# Varying an antibody Fv against an archaeal DUF5710 domain

The target is a DUF5710 domain-containing protein from an archaeon: MTLNYKKSENIFVLKCSFSEKNQAKDTGFHWNPTKKWWWTKNVESASLFSGYANDATLEYLVEELKKIQKNRGF

The starting Fv, numbered sequentially along each chain: VH: EVQLVESGGGVVQPGRSLRLSCAASEFSVESKDLHWVRQAPGKGLEWVALIQGVLNKQYYADSVKGRFTISRDNSKNTLYLQMNSLRAEDTAVYYCARIIRGPFPDPYAKAVWGQGTTVTVSS VL: EIVMTQSPAFMSATPGDKVNISCKASQDINRHLNWYQQKPGEAAIFIIQEASTLVPGISPRFSGSGYGTDFTLTINNIESEDAAYYFCLQVFNNIFTFGGGTKVEIK

All structures and binding effects here are computed predictions rather than laboratory measurements.

## The heavy-chain loops and CDR-L3

The first variant is H:E30M + H:G102A (H: and L: mark the binder's heavy and light chains; target residues have no prefix). The predicted outcome for binding is a decline. It removes a charge from CDR-H1 and adds a methyl group to CDR-H3. Neither it nor the starting design docks convincingly, so contacts cannot explain the result.

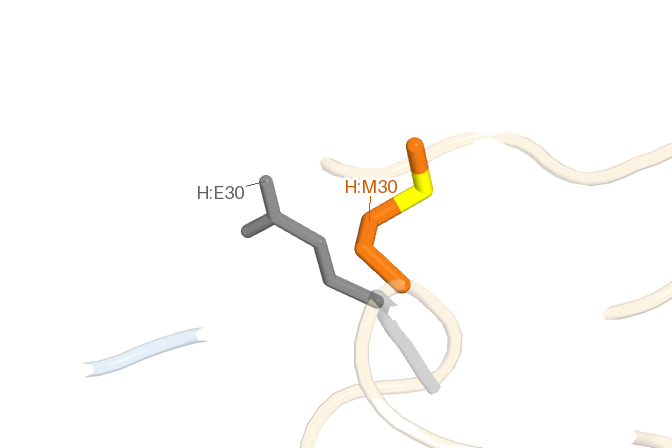
H:E30M, with the old binder overlaid on the new pose and no target residue near enough to draw; close-ups show old side chains in gray, new ones in orange and target residues in blue. Here and below, any dashes link polar atoms that lie close in one sampled model; a bond that most other predictions lack is treated as absent in the text.

H:R101G + H:G102H is a predicted regression from the starting design. CDR-H3 loses a positive charge and its flexible glycine shifts by one position, with the pose still uncertain.

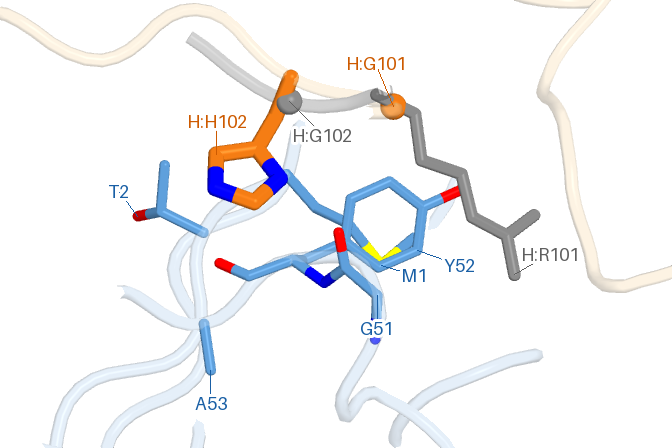
H:R101G + H:G102H beside target M1, T2, G51, Y52 and A53.

Modelling H:L55F + H:P103F suggests poorer binding. Aromatic rings in CDR-H2 and CDR-H3 offer more nonpolar surface, but no dependable interface forms.

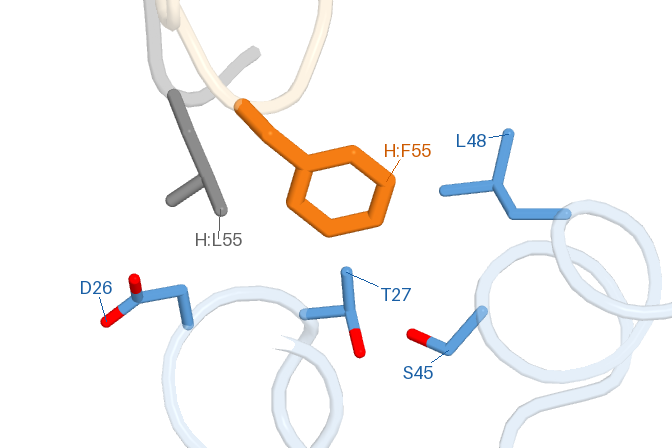
H:L55F near target D26, T27, S45 and L48, with the old binder overlaid on the new pose.

With H:G102S + L:I95L, predicted binding declines. A new hydroxyl in CDR-H3 and a reshaped aliphatic side chain in CDR-L3 leave the docking unresolved.

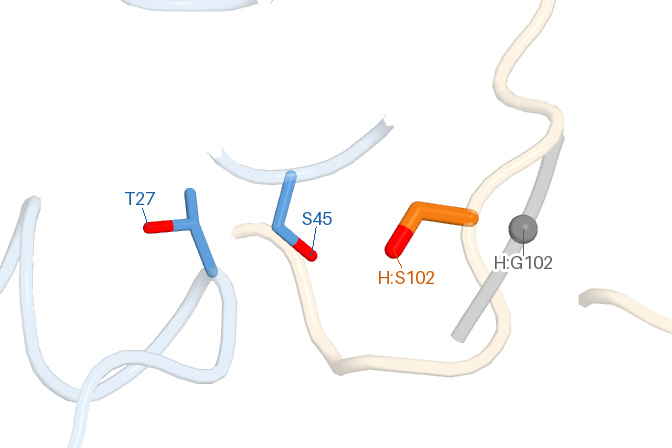
H:G102S near target T27 and S45, with the old binder overlaid on the new pose.

H:Q52S + H:V54I + H:R101Y is a computed step back from the start. It shortens one CDR-H2 side chain, enlarges another and trades a CDR-H3 charge for a ring, without yielding contacts reliable enough to interpret.

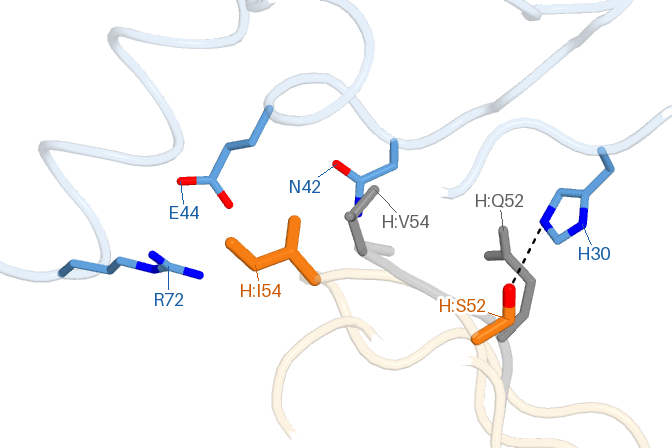
H:Q52S + H:V54I near target H30, N42, E44 and R72, with the old binder overlaid on the new pose.

Evaluating H:D33L + H:G102I points to weaker predicted binding. CDR-H1 and CDR-H3 both become more hydrophobic, yet the Fv's placement remains in doubt.

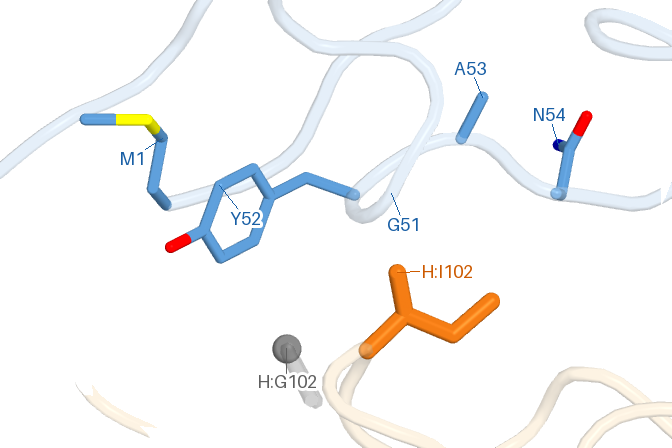
H:G102I beside target M1, G51, Y52, A53 and N54.

For H:K32N + H:G102P + H:F104I, the modelled outcome is a decline. Proline restricts the CDR-H3 backbone while a charge and a ring are removed, and again no clear pose emerges. The starting design remains the best design so far.

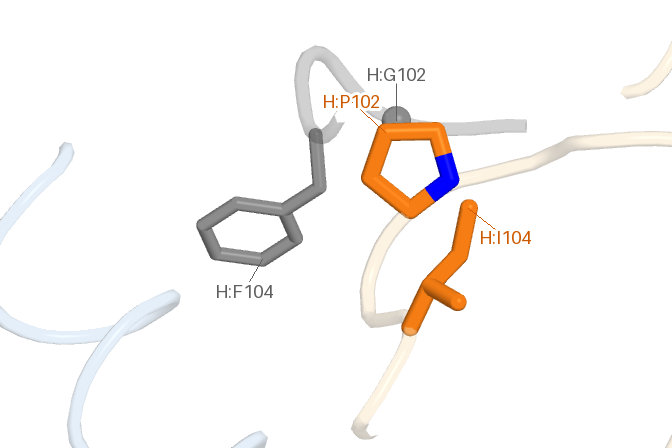
H:G102P + H:F104I, with the old binder overlaid on the new pose and no target residue near enough to draw.

## CDR-H3 and the first loop of each chain

H:P107D + L:N30S is a large predicted improvement on the start. The Fv now adopts a well-defined pose. H:D107 hydrogen-bonds to the backbone of target D55, despite the nearness of their negative charges, while L:S30 only grazes S17 and E20. Replacing proline may let CDR-H3 take a shape that fits, though this variant cannot separate the two mutations. Both carry forward.

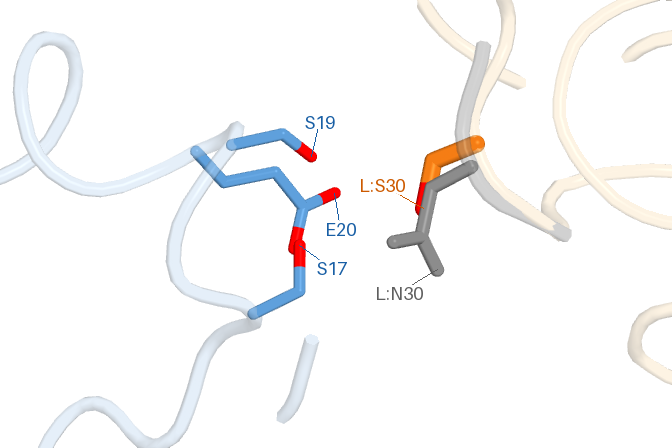
L:N30S beside target S17, S19 and E20.

Modelling H:K32A + H:F104A suggests far poorer binding. Before the change, H:K32 in CDR-H1 brushes D55 and L58, and H:F104 lies against T2, Y52, A53 and N54. With both cut back to methyl groups, the pose becomes uncertain. Either truncation could be responsible, and neither is kept.

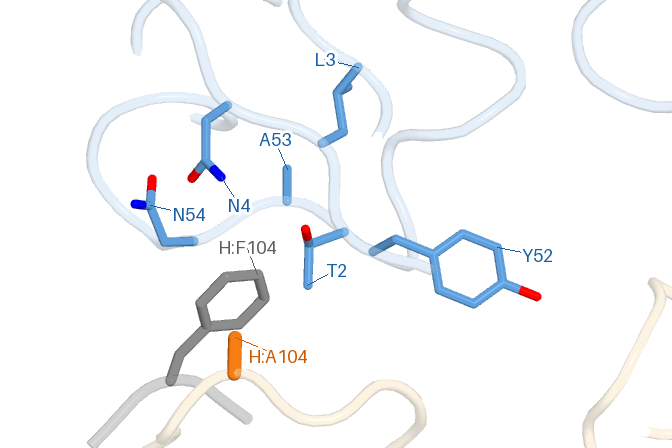
H:F104A beside target T2, L3, N4, Y52, A53 and N54.

With H:P103S + L:S30N, predicted binding improves. The restored asparagine in CDR-L1 hydrogen-bonds to S17 and S19, its amide plausibly reaching partners that serine could not. H:S103 makes only light contact with M1 and T2, whereas the proline rested against T2.

Elsewhere, H:R101 gains a hydrogen bond to Y52, H:K32 settles against D55, and H:V54 shifts from S47 to L58. H:F104 loses its packing with Y52, and L:Y67 its hydrogen bond to S17. This becomes the best design so far, and it shows that the pose does not depend on serine at L:30.

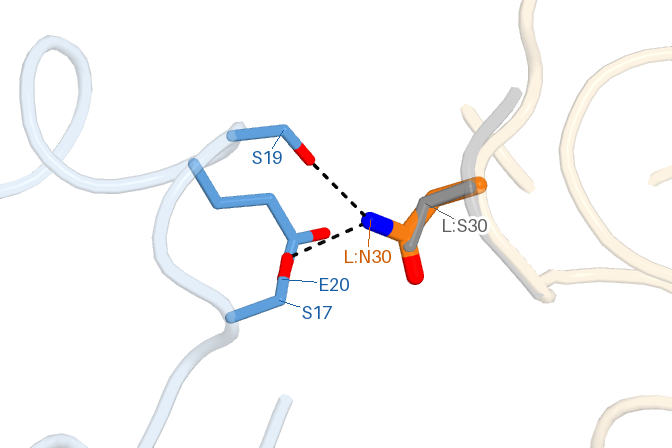
L:S30N beside target S17, S19 and E20.

## Target Y52 and the N-terminus

H:G102S + H:A109N + H:A111E is a predicted regression from the best design so far. H:S102 packs against Y52, where glycine only skimmed M1, T2, G51 and Y52. The other two CDR-H3 positions make no lasting target contact before or after.

H:Q52 and the H:V54 backbone gain hydrogen bonds to S50, but H:V54 slips from L58 back to S47, and H:K32 loses its contact with D55 and its salt bridge to E59. The mutations may be shifting the loops indirectly, and the variant is dropped.

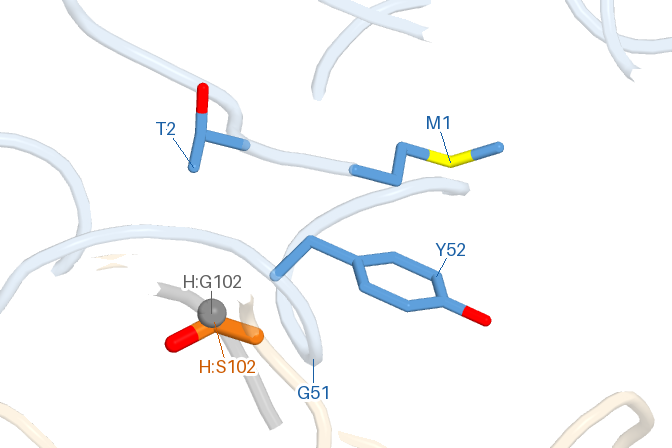
H:G102S beside target M1, T2, G51 and Y52.

Modelling H:G102S + H:F104N + L:F92N suggests better binding. H:S102 again meets Y52. H:N104 keeps only a slight contact with T2, giving up the ring's packing with A53 and N54. In CDR-L3, position 92 loses its backbone hydrogen bond to Y52 and now just brushes it.

In exchange, H:S103 hydrogen-bonds to the backbone of M1, including through its own backbone, and H:D107 no longer crowds the like charge of D55. These changes may outweigh the losses, which also include the H:K32 salt bridge to E59 and H:R101 packing with G51. All three mutations carry forward, with no single one earning the credit.

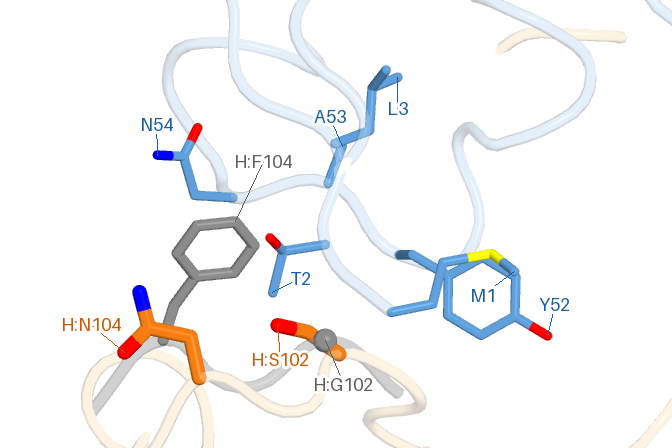
H:G102S + H:F104N beside target M1, T2, L3, Y52, A53 and N54.

For H:S103P + H:N104F + H:D107P, the computed outcome is a steep decline. Restoring these starting residues leaves no trustworthy pose. Previously H:S103 bonded to M1, H:N104 grazed T2 and H:D107 rested against N54. An earlier design docks well with both H:P103 and H:F104, so suspicion falls mainly on the proline at H:107, though it is not tested alone.

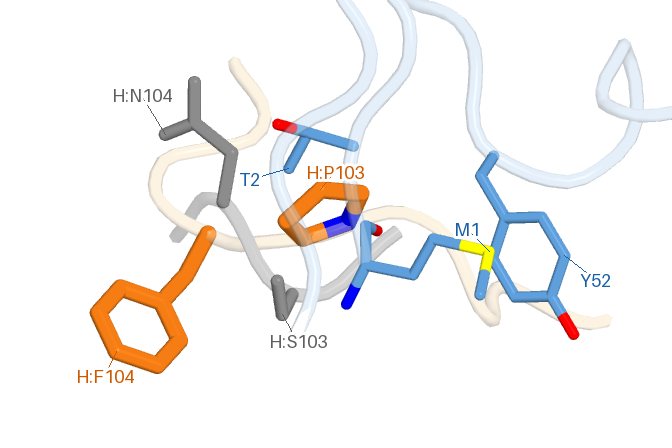
H:S103P + H:N104F near target M1, T2 and Y52, with the variant overlaid on the earlier design's pose.

## The target helix around D55

H:K32R + H:S102G + H:S103P is a large predicted regression from the best design so far. Arginine extends the lysine's contact with D55 into salt bridges with D55 and E59. However, H:G102 only skims M1 and Y52 instead of packing against the tyrosine. H:P103 touches T2 but loses the bonds to M1, as expected of a residue with neither a backbone NH nor a hydroxyl.

H:R101 trades its hydrogen bond to Y52 for packing with G51, H:N104 meets N54, and H:D107 again approaches the charge of D55. The new salt bridges apparently cannot offset the rearranged CDR-H3.

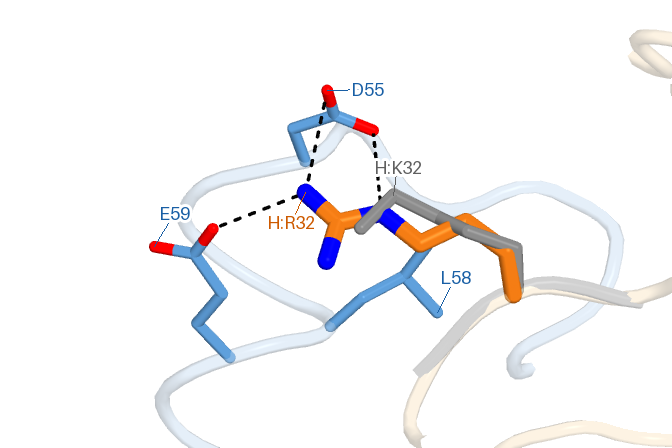
H:K32R beside target D55, L58 and E59.

Modelling H:S31R + H:S103G + L:R31K suggests much weaker binding. Beforehand, H:S31 fits against L58 and V62, H:S103 holds M1, and L:R31 lightly touches S17. Afterwards the docking is unresolved. A long, charged arginine may suit that nonpolar patch poorly, and glycine may loosen CDR-H3, but neither explanation is isolated.

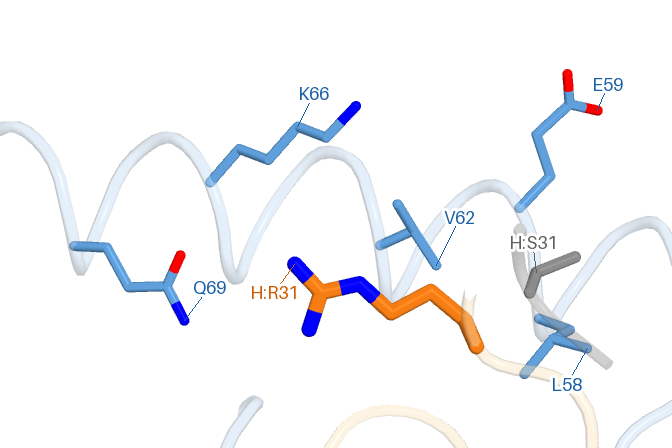
H:S31R beside target L58, E59, V62, K66 and Q69.

With H:R98Q + L:N92K, predicted binding declines sharply. H:R98 in CDR-H3 forms a salt bridge with D55, whereas neutral glutamine makes no stable target contact. L:K92 grazes Q23 in place of Y52.

H:Q52 gains hydrogen bonds to S47 and S50, and H:V54 reaches L65, but H:E30 leaves V62, H:R101 loses its bond to Y52, and H:D107 leaves N54. Losing the charge pair is a plausible cause of this shift, although the added lysine may contribute.

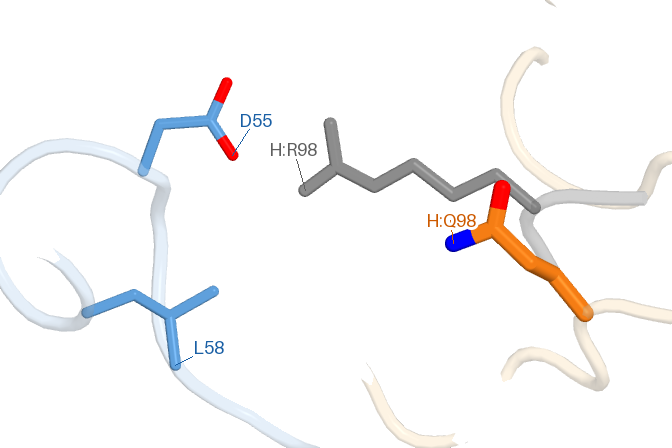
H:R98Q beside target D55 and L58.

## What the target wants from a binder

The best design overall carries H:G102S + H:P103S + H:F104N + H:P107D + L:F92N. It has a confidently modelled interface and is predicted to bind far better than the start.

Its sequence: VH: EVQLVESGGGVVQPGRSLRLSCAASEFSVESKDLHWVRQAPGKGLEWVALIQGVLNKQYYADSVKGRFTISRDNSKNTLYLQMNSLRAEDTAVYYCARIIRSSNPDDYAKAVWGQGTTVTVSS VL: EIVMTQSPAFMSATPGDKVNISCKASQDINRHLNWYQQKPGEAAIFIIQEASTLVPGISPRFSGSGYGTDFTLTINNIESEDAAYYFCLQVNNNIFTFGGGTKVEIK

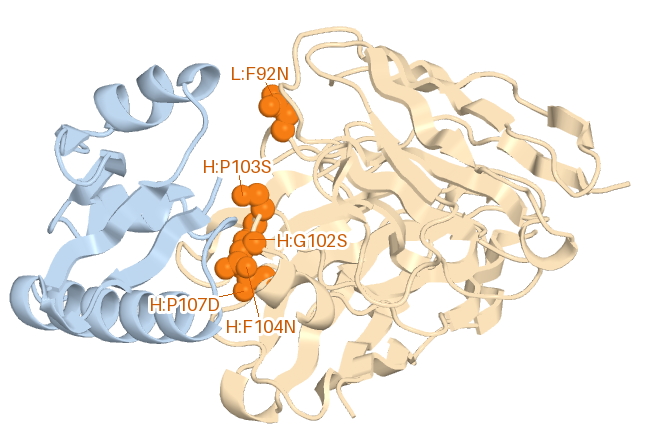
The final complex, with the target in pale blue, the binder in pale orange and side chains that differ from the start as orange spheres.

The predictions favor charge pairing along the target helix: positive H:R98 and H:K110 form salt bridges with D55, H:K32 lies alongside it, and negative H:E30 pairs with K66. They also favor modest side chains against the neighbouring nonpolar surface, with H:S31 on L58 and V62, H:V54 on S50, L58, L61 and V62, and H:L55 on S47 and L48.

In CDR-H3, the favored combination is polar. H:R101 hydrogen-bonds to Y52, small H:S102 packs against it, H:S103 binds the M1 backbone, and H:D107 rests on N54. The light chain supplies hydrogen-bonding side chains, with L:N30 and framework L:Y67 meeting S19, and L:H32 meeting E20.

Since every variant combines mutations, the cautions are inferences. The predictions disfavor proline at H:107, proline or glycine in place of H:S103, loss of the H:R98 charge and a bulky charged residue at H:31. They also argue against gaining salt bridges at the expense of the CDR-H3 contacts with M1 and Y52.